A tryptophan in a loop just beyond a helix is the most distinctive residue of this site on the target, a bacterial 2-C-methyl-D-erythritol 4-phosphate cytidylyltransferase. With a nearby leucine and isoleucine, it forms a hydrophobic patch bordered by charged residues.

The target sequence is MTNHVVIVAAGKGRRFGGNKQFFRIHGRPLLVYSALTLENHQKIDAMTLVVPQREIKRTRKIIKEFKLEKVRHIVAGGRRRQDSVLKGLKTITGRNGVVIIHDAARPLVSKIMIGRGISLCRKYKSVILGVHVHDTVKRVAHRLVRETIPRRDLFLVQTPQFYDLQTIRKAMVLADFRVEYTDEAAMLESIGWPVYAFQGDRYNIKVTNKSDLKFVRKLLA

The starting design, a 64-residue minibinder, is RRTSREFAEEIQRLQKKAAREAGLTGVTFEIRKLYDGTYRAFPEFANPEDAEKYYAVYEKVLFG

Structure prediction before any mutation:
């Protein structure tokens, strides 16, 4: 009955120009926005931050500065996002509960999303949140439009993602971990485990490049 | 060393086992190549009630 967060902040941020999780907006590092929302959520019991090895010392200072008392572990990431997630999962010592996997690059996650996802995960065991596609989707190769893809059932996936602890631990053992998965849902799909999708929040964007900062800065004020 | 198709075939064998243990006869099975070049096994159910019965059993078959 313990709800544990793994915050993934180990990516290189190449499209952003590096170090995006630590870039300050209104005096706070990007990662701190979602960490505070999670810290202040009554249903969150503990958090693990997964950061680049060289940022561990800096992250300890940040945890103190912002009073992130639910952060119980800071661990170095791996080469792939799924390796970083696995390292975070290995810090969880409980047997039961919901694991919340969240990208630090999504600073606008809401308490409502967190609470709803935990509740849904108790019933559905593996839950993702996202938004439907409202723009026309084309398949393009070598600048040539190949087809229009029907968008009715297309879904833009966000984090947090919510998994029963035992389910995701067993999936990490069973899945072919040599395959690169874009998220843990894709890994669960590969072993035939059902993943259920629900409405997320269109404002819960991922900061990918510096132009995203202008948008996010206005909303974080 | 297993290929992605061979892994999908192993998953499909577990899916077929779960359908049999759930007493379901109307489930069809397909292996499909995904856009990323990997293969995935898909069961198709006649109705949502059958899917519910199947997934209850599949949990045990997959995870023990």
């Amino acid at each position: 009955m313990t709800n544990h967060v793994v915050i993934v902040a180990a990516g290189k941020g190449r499209r952003f120009g590096g170090n995006k999780q630590f870039f300050r907006i209104h005096g706070r590092p990007l990662l701190v926005y979602s960490a505070l929302t999670l810290e202040n959520h009554q249903k969150i019991d503990a958090m693990t931050l997964v950061v680049p090895q060289r940022e561990i010392k800096r992250t300890r200072k940040i945890i103190k500065e912002f009073k992130l008392e639910k952060v119980r572990h800071i661990v170095a990431g791996g080469r792939r996002r799924q390796d970083s997630v696995l390292k975070g999962l290995k810090t969880i010592t409980g047997r039961n509960g919901v694991v919340i996997i969240h990208d630090a690059a999504r600073p606008l996650v809401s308490k409502i999303m967190i609470g709803r996802g935990i509740s849904l995960c108790r019933k559905y065991k593996s839950v993702i949140l996202g938004v439907h596609v409202h723009d026309t989707v084309k398949r393009v190769a070598h600048r040539l439009v190949r087809e229009t893809i029907p968008r009715r059932d297309l879904f833009l996936v966000q984090t947090p993602q919510f998994y029963d602890l035992q389910t995701i631990r067993k999936a990490m053992v069973l899945a072919d971990f040599r395959v690169e998965y874009t998220d843990e849902a894709a890994m669960l799909e590969s072993i035939g485990w059902p993943v259920y999708a629900f409405q997320g929040d269109r404002y819960n964007i991922k900061v990918t490049n510096k132009s995203d900062l202008k948008f996010v800065r206005k909303l974080l004020a | 060393r297993r290929t992605s198709r061979e892994f999908a075939e192993e998953i499909q064998r577990l899916q077929k086992k779960a359908a049999r243990e759930a007493g379901l006869t109307g489930v069809t099975f397909e292996i499909r190549k995904l856009y990323d070049g990997t293969y995935r096994a898909f069961p198709e159910f006649a109705n949502p009630e059958d899917a519910e019965k199947y997934y209850a059993v599949y949990e045990k078959v997959l995870f023990g």

All structures and outcomes here are computed rather than measured, so every effect on binding is a prediction.

At the start, the binder's second helix lays Y55, Y58, E59, L62 and F63 across the patch around target L174, I191 and W193. Binder F7 and I11 reach target I191 from the first helix, while binder R40, on the second strand, forms a salt bridge with target E189. Each trial modifies the best design so far, called the reference, and is compared with it.

In trial 1, the model suggests that R40V/E59I leaves affinity lower than before. Valine loses the salt bridge and the contact with target S190, and only grazes E189. Isoleucine meets target W193 as the glutamate did. Shorter reach at position 40 may be responsible, although the substitutions are not separated.

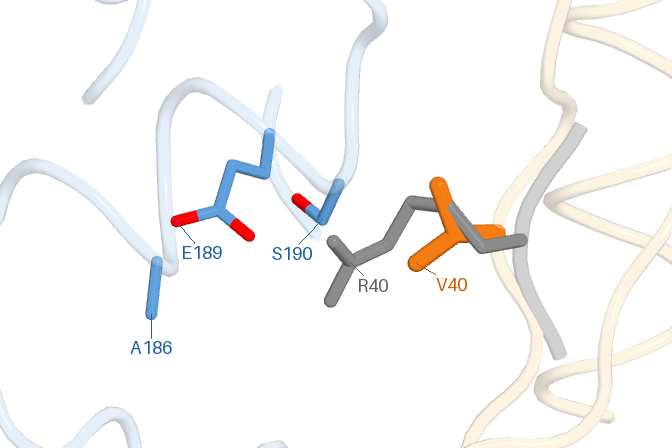
R40V beside target A186, E189 and S190, with the old side chain gray, the new one orange and target residues blue. Only one of the repeated predictions is pictured each time, with dashes for its possible hydrogen bonds; only those that persist from model to model count as bonds in the text.

In trial 2, the predicted effect of F7L/R40K/Y58W/E59M on binding is strongly detrimental. The variant cannot be placed reliably on the target, so its contacts are unknown. In the reference, binder F7 rests on target A175 and I191, and binder Y58 hydrogen-bonds to the I191 backbone. Tryptophan lacks the tyrosine hydroxyl, one of several possible causes.

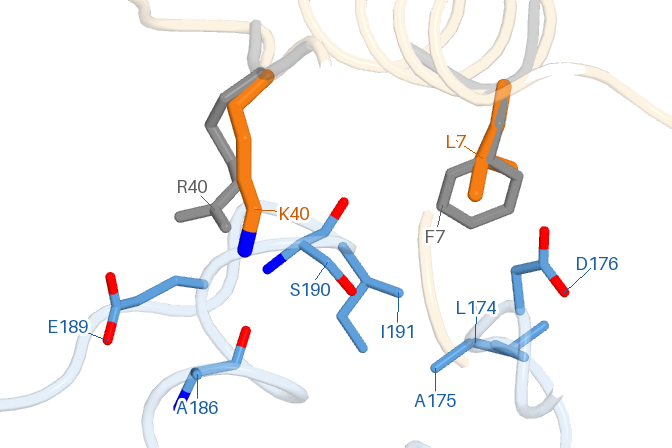
R40K and F7L, laid onto the reference pose, near target A175, E189, S190 and I191.

In trial 3, F7M/T38I/R40K/Y58E is predicted to render the binder far less potent than the reference. Again no dependable binding mode emerges. Binder T38, on the second strand, only brushed target V179, so removing the rings at positions 7 and 58 seems a likelier explanation.

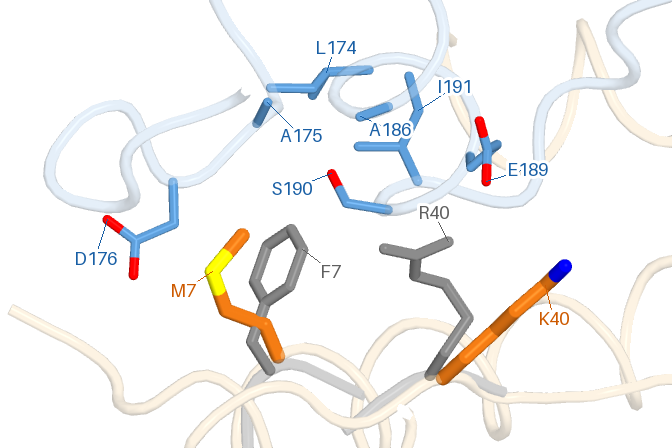
F7M and R40K, laid onto the reference pose, near target A175, E189, S190 and I191.

If R1Q/F63N is applied, as in trial 4, binding is expected to stay about flat. At the binder's N-terminus, glutamine replaces a like-charge approach to target R178 with a hydrogen bond and packing. Asparagine gives up the phenylalanine's contacts with target T167, L174, I191 and W193 and scarcely reaches K170, while binder L62 shifts from I191 to W193. A gain and a loss may be cancelling.

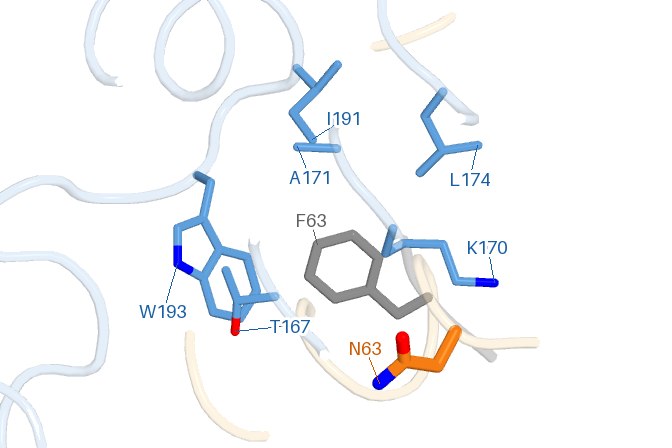
F63N among target T167, K170, L174, I191 and W193.

The R40L/Y55E variant of trial 5 is predicted to engage the target less strongly than the reference does. Its position on the target is uncertain. Leucine offers no polar group to target E189, and glutamate removes the ring that lay against target P194, so either could contribute.

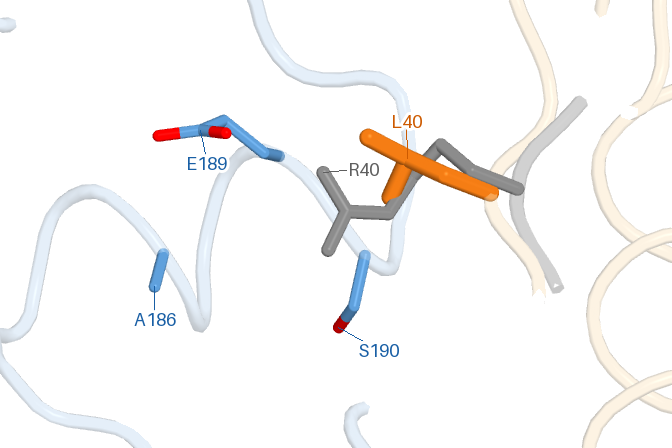
R40L beside target A186, E189 and S190.

In trial 6, the model suggests that R40Q/N47S leaves affinity higher than before. Glutamine still lies against target E189 and S190, without the salt bridge, while binder loop position 47 makes no lasting target contact with either side chain. The charge at position 40 thus appears dispensable when a long polar side chain preserves the packing, though neither substitution can be credited alone. Both are carried forward in the new reference.

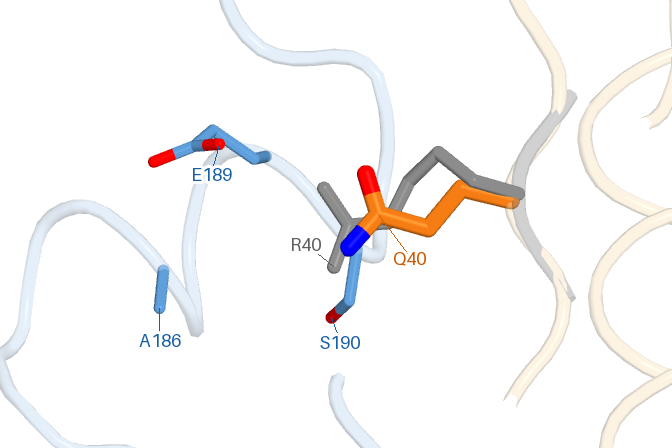
R40Q beside target A186, E189 and S190.

In trial 7, the computed effect of Y55I/E59F on binding is strongly detrimental. The new side chains keep the respective contacts with target P194 and W193, and binder Y58 also gains contact with W193. These contacts do not explain the loss.

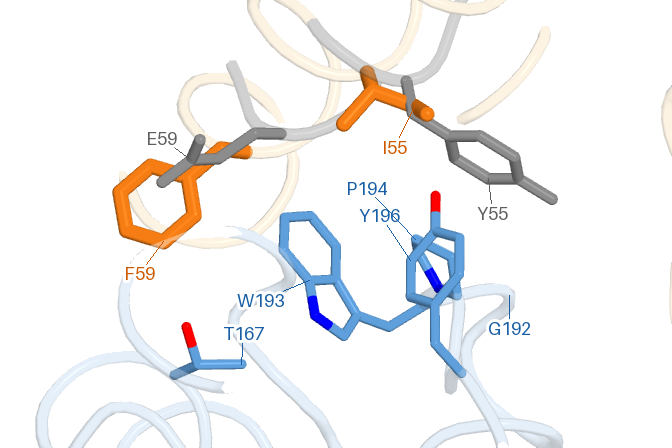
Y55I and E59F near target G192, W193, P194 and Y196.

In trial 8, R1H/R5Y may, by prediction, leave the binder about as potent as the reference. Histidine relieves the like-charge pairing with target R178 but hardly meets that residue. Position 5, in the first helix, has no stable target contact before or after, and binder F7 regains contact with target A175. Neither substitution is kept.

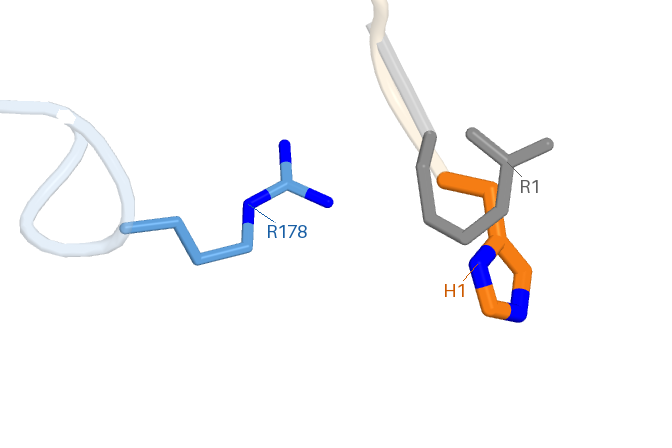
R1H beside target R178.

If Y58L/E59L is applied, as in trial 9, predicted binding goes down sharply. No trustworthy pose results. Leucine cannot reproduce the tyrosine's hydrogen bond to the target I191 backbone, and may fit less well than a flat ring over G192. Replacing the glutamate beside target W193 could also matter.

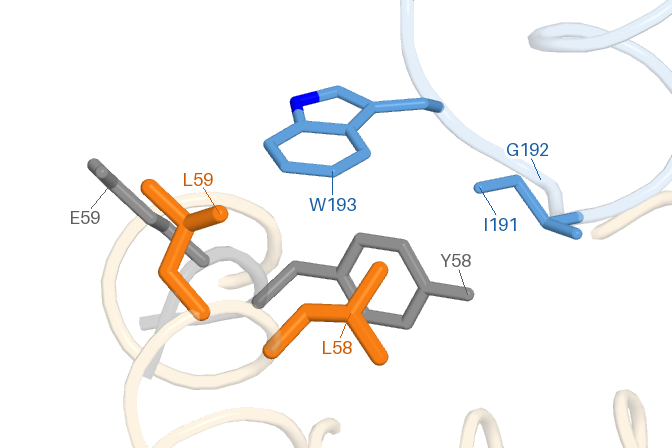
Y58L and E59L near target I191, G192 and W193.

The Y35R/L62A variant of trial 10 engages the target less strongly than the reference in the model. Binder loop position 35 loses only a glancing contact with target E147. Binder L62, however, sat against target L174 and I191, whereas alanine merely skims L174. Binder F7 gains contact with target A175 and D176, and binder R2 approaches the like charge of target R178. An underfilled hydrophobic patch is a plausible cause.

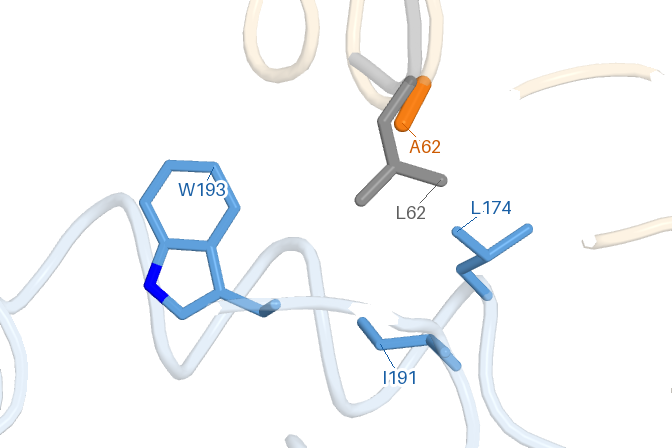
L62A near target L174, I191 and W193.

In trial 11, the model suggests that R1K/L62A leaves affinity lower than before. Lysine leans on target R178 but retains the like charge, and alanine again gives up most of the leucine's contact. Binder F7 and Y58 gain contact with target A175 and W193, respectively. The recurrence of the loss with a different partner substitution points to L62A.

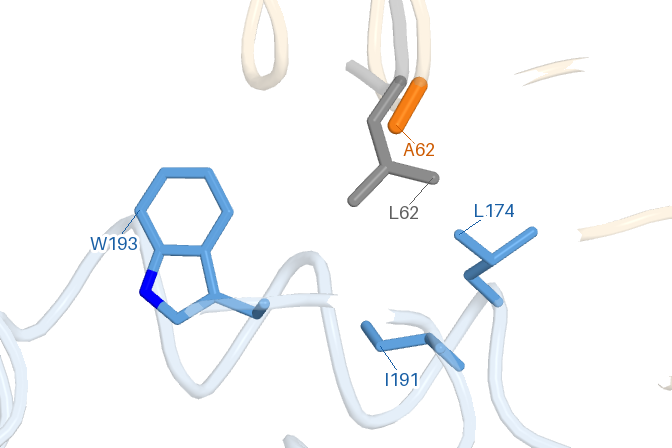
L62A with target L174, I191 and W193.

In trial 12, the predicted effect of L14K/A51R on binding is favorable. Neither original residue contacts the target consistently. K14, in the first helix, now just reaches target L174, while R51, in the second, still has no persistent contact. Binder F7 settles against target A175 and binder F63 against target A171, so the benefit may be indirect. This variant becomes the reference.

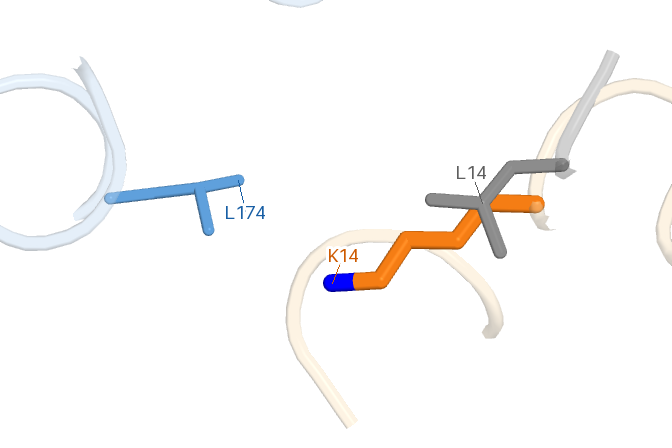
L14K beside target L174.

In trial 13, Y58P/F63N is expected to render the binder far less potent than the reference. The model cannot settle on a placement. Proline removes the hydrogen bond to target I191 and probably distorts the second helix, while asparagine is a poor replacement for a ring lying among target K170, A171, L174, I191 and W193.

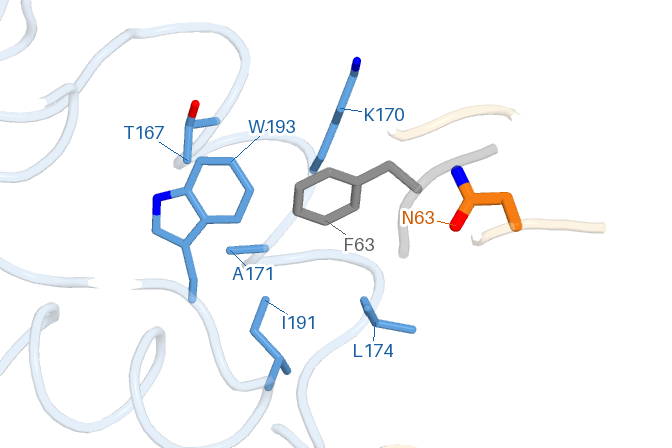
F63N, laid onto the reference pose, among target K170, A171, L174, I191 and W193.

If R1Q/F7L/Y58W/F63I is applied, as in trial 14, computed binding falls steeply. The new contacts cannot be assigned reliably. Binder R1 had only a marginal contact with target R178, whereas F7, Y58 and F63 all converged on target I191. Disturbing this aromatic cluster is the likelier cause.

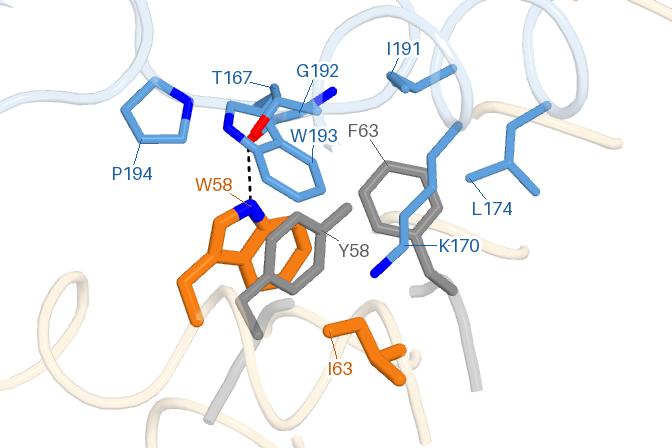
F63I and Y58W near target L174, I191, G192 and W193.

The R1H/P43T/P48L/E52A variant of trial 15 is predicted to engage the target more strongly than the reference does. Histidine lies against target R178 and hydrogen-bonds to it, where arginine made little contact, although binder Q40 loses a hydrogen bond to the target E189 backbone. Position 43 in the second strand and positions 48 and 52 in the second helix have no sustained target contact before or after. Since R1H brought no gain alongside R5Y, these other substitutions may help through the binder's own conformation. All four are kept.

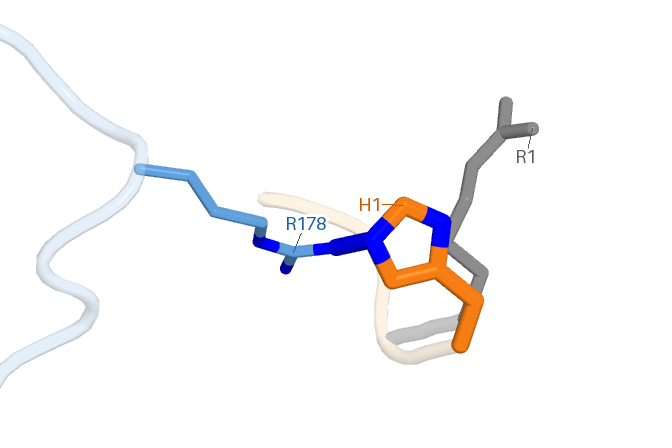
R1H beside target R178.

This variant is the best overall, and is predicted to bind far better than the starting design. It carries R1H/L14K/R40Q/P43T/N47S/P48L/A51R/E52A, and its sequence is HRTSREFAEEIQRKQKKAAREAGLTGVTFEIRKLYDGTYQAFTEFASLEDRAKYYAVYEKVLFG

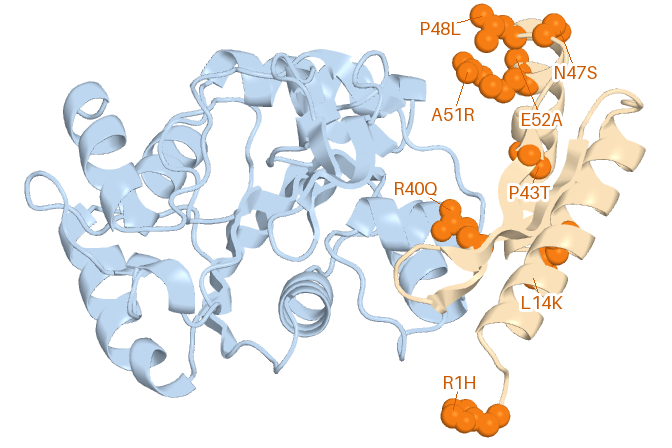
The whole final complex, with the target pale blue, the binder pale orange and side chains that differ from the start as orange spheres.

The predictions favor a binder that surrounds target I191 and covers L174 and W193 with large hydrophobic side chains. Binder Y58 supplies a ring and a hydrogen bond to the target backbone, and every variant replacing it fares far worse, though it is never changed alone. Position 62 appears to need leucine's bulk. Binder F7, I11 and F63 complete the cluster, although losing F63 is tolerated alongside R1Q. Binder Y55 and E59 are best left against target P194 and W193, since no variant altering them matches its reference.

At the rim, the predictions favor polar, largely uncharged side chains: glutamine at binder position 40 against target E189 and S190, and a hydrogen-bonding residue such as histidine at position 1 beside target R178. Positions outside the interface also merit attention, since every improvement includes at least one. The predictions argue against shrinking L62, placing aliphatic residues at position 40 or hydrophobic ones at 59, and above all replacing Y58.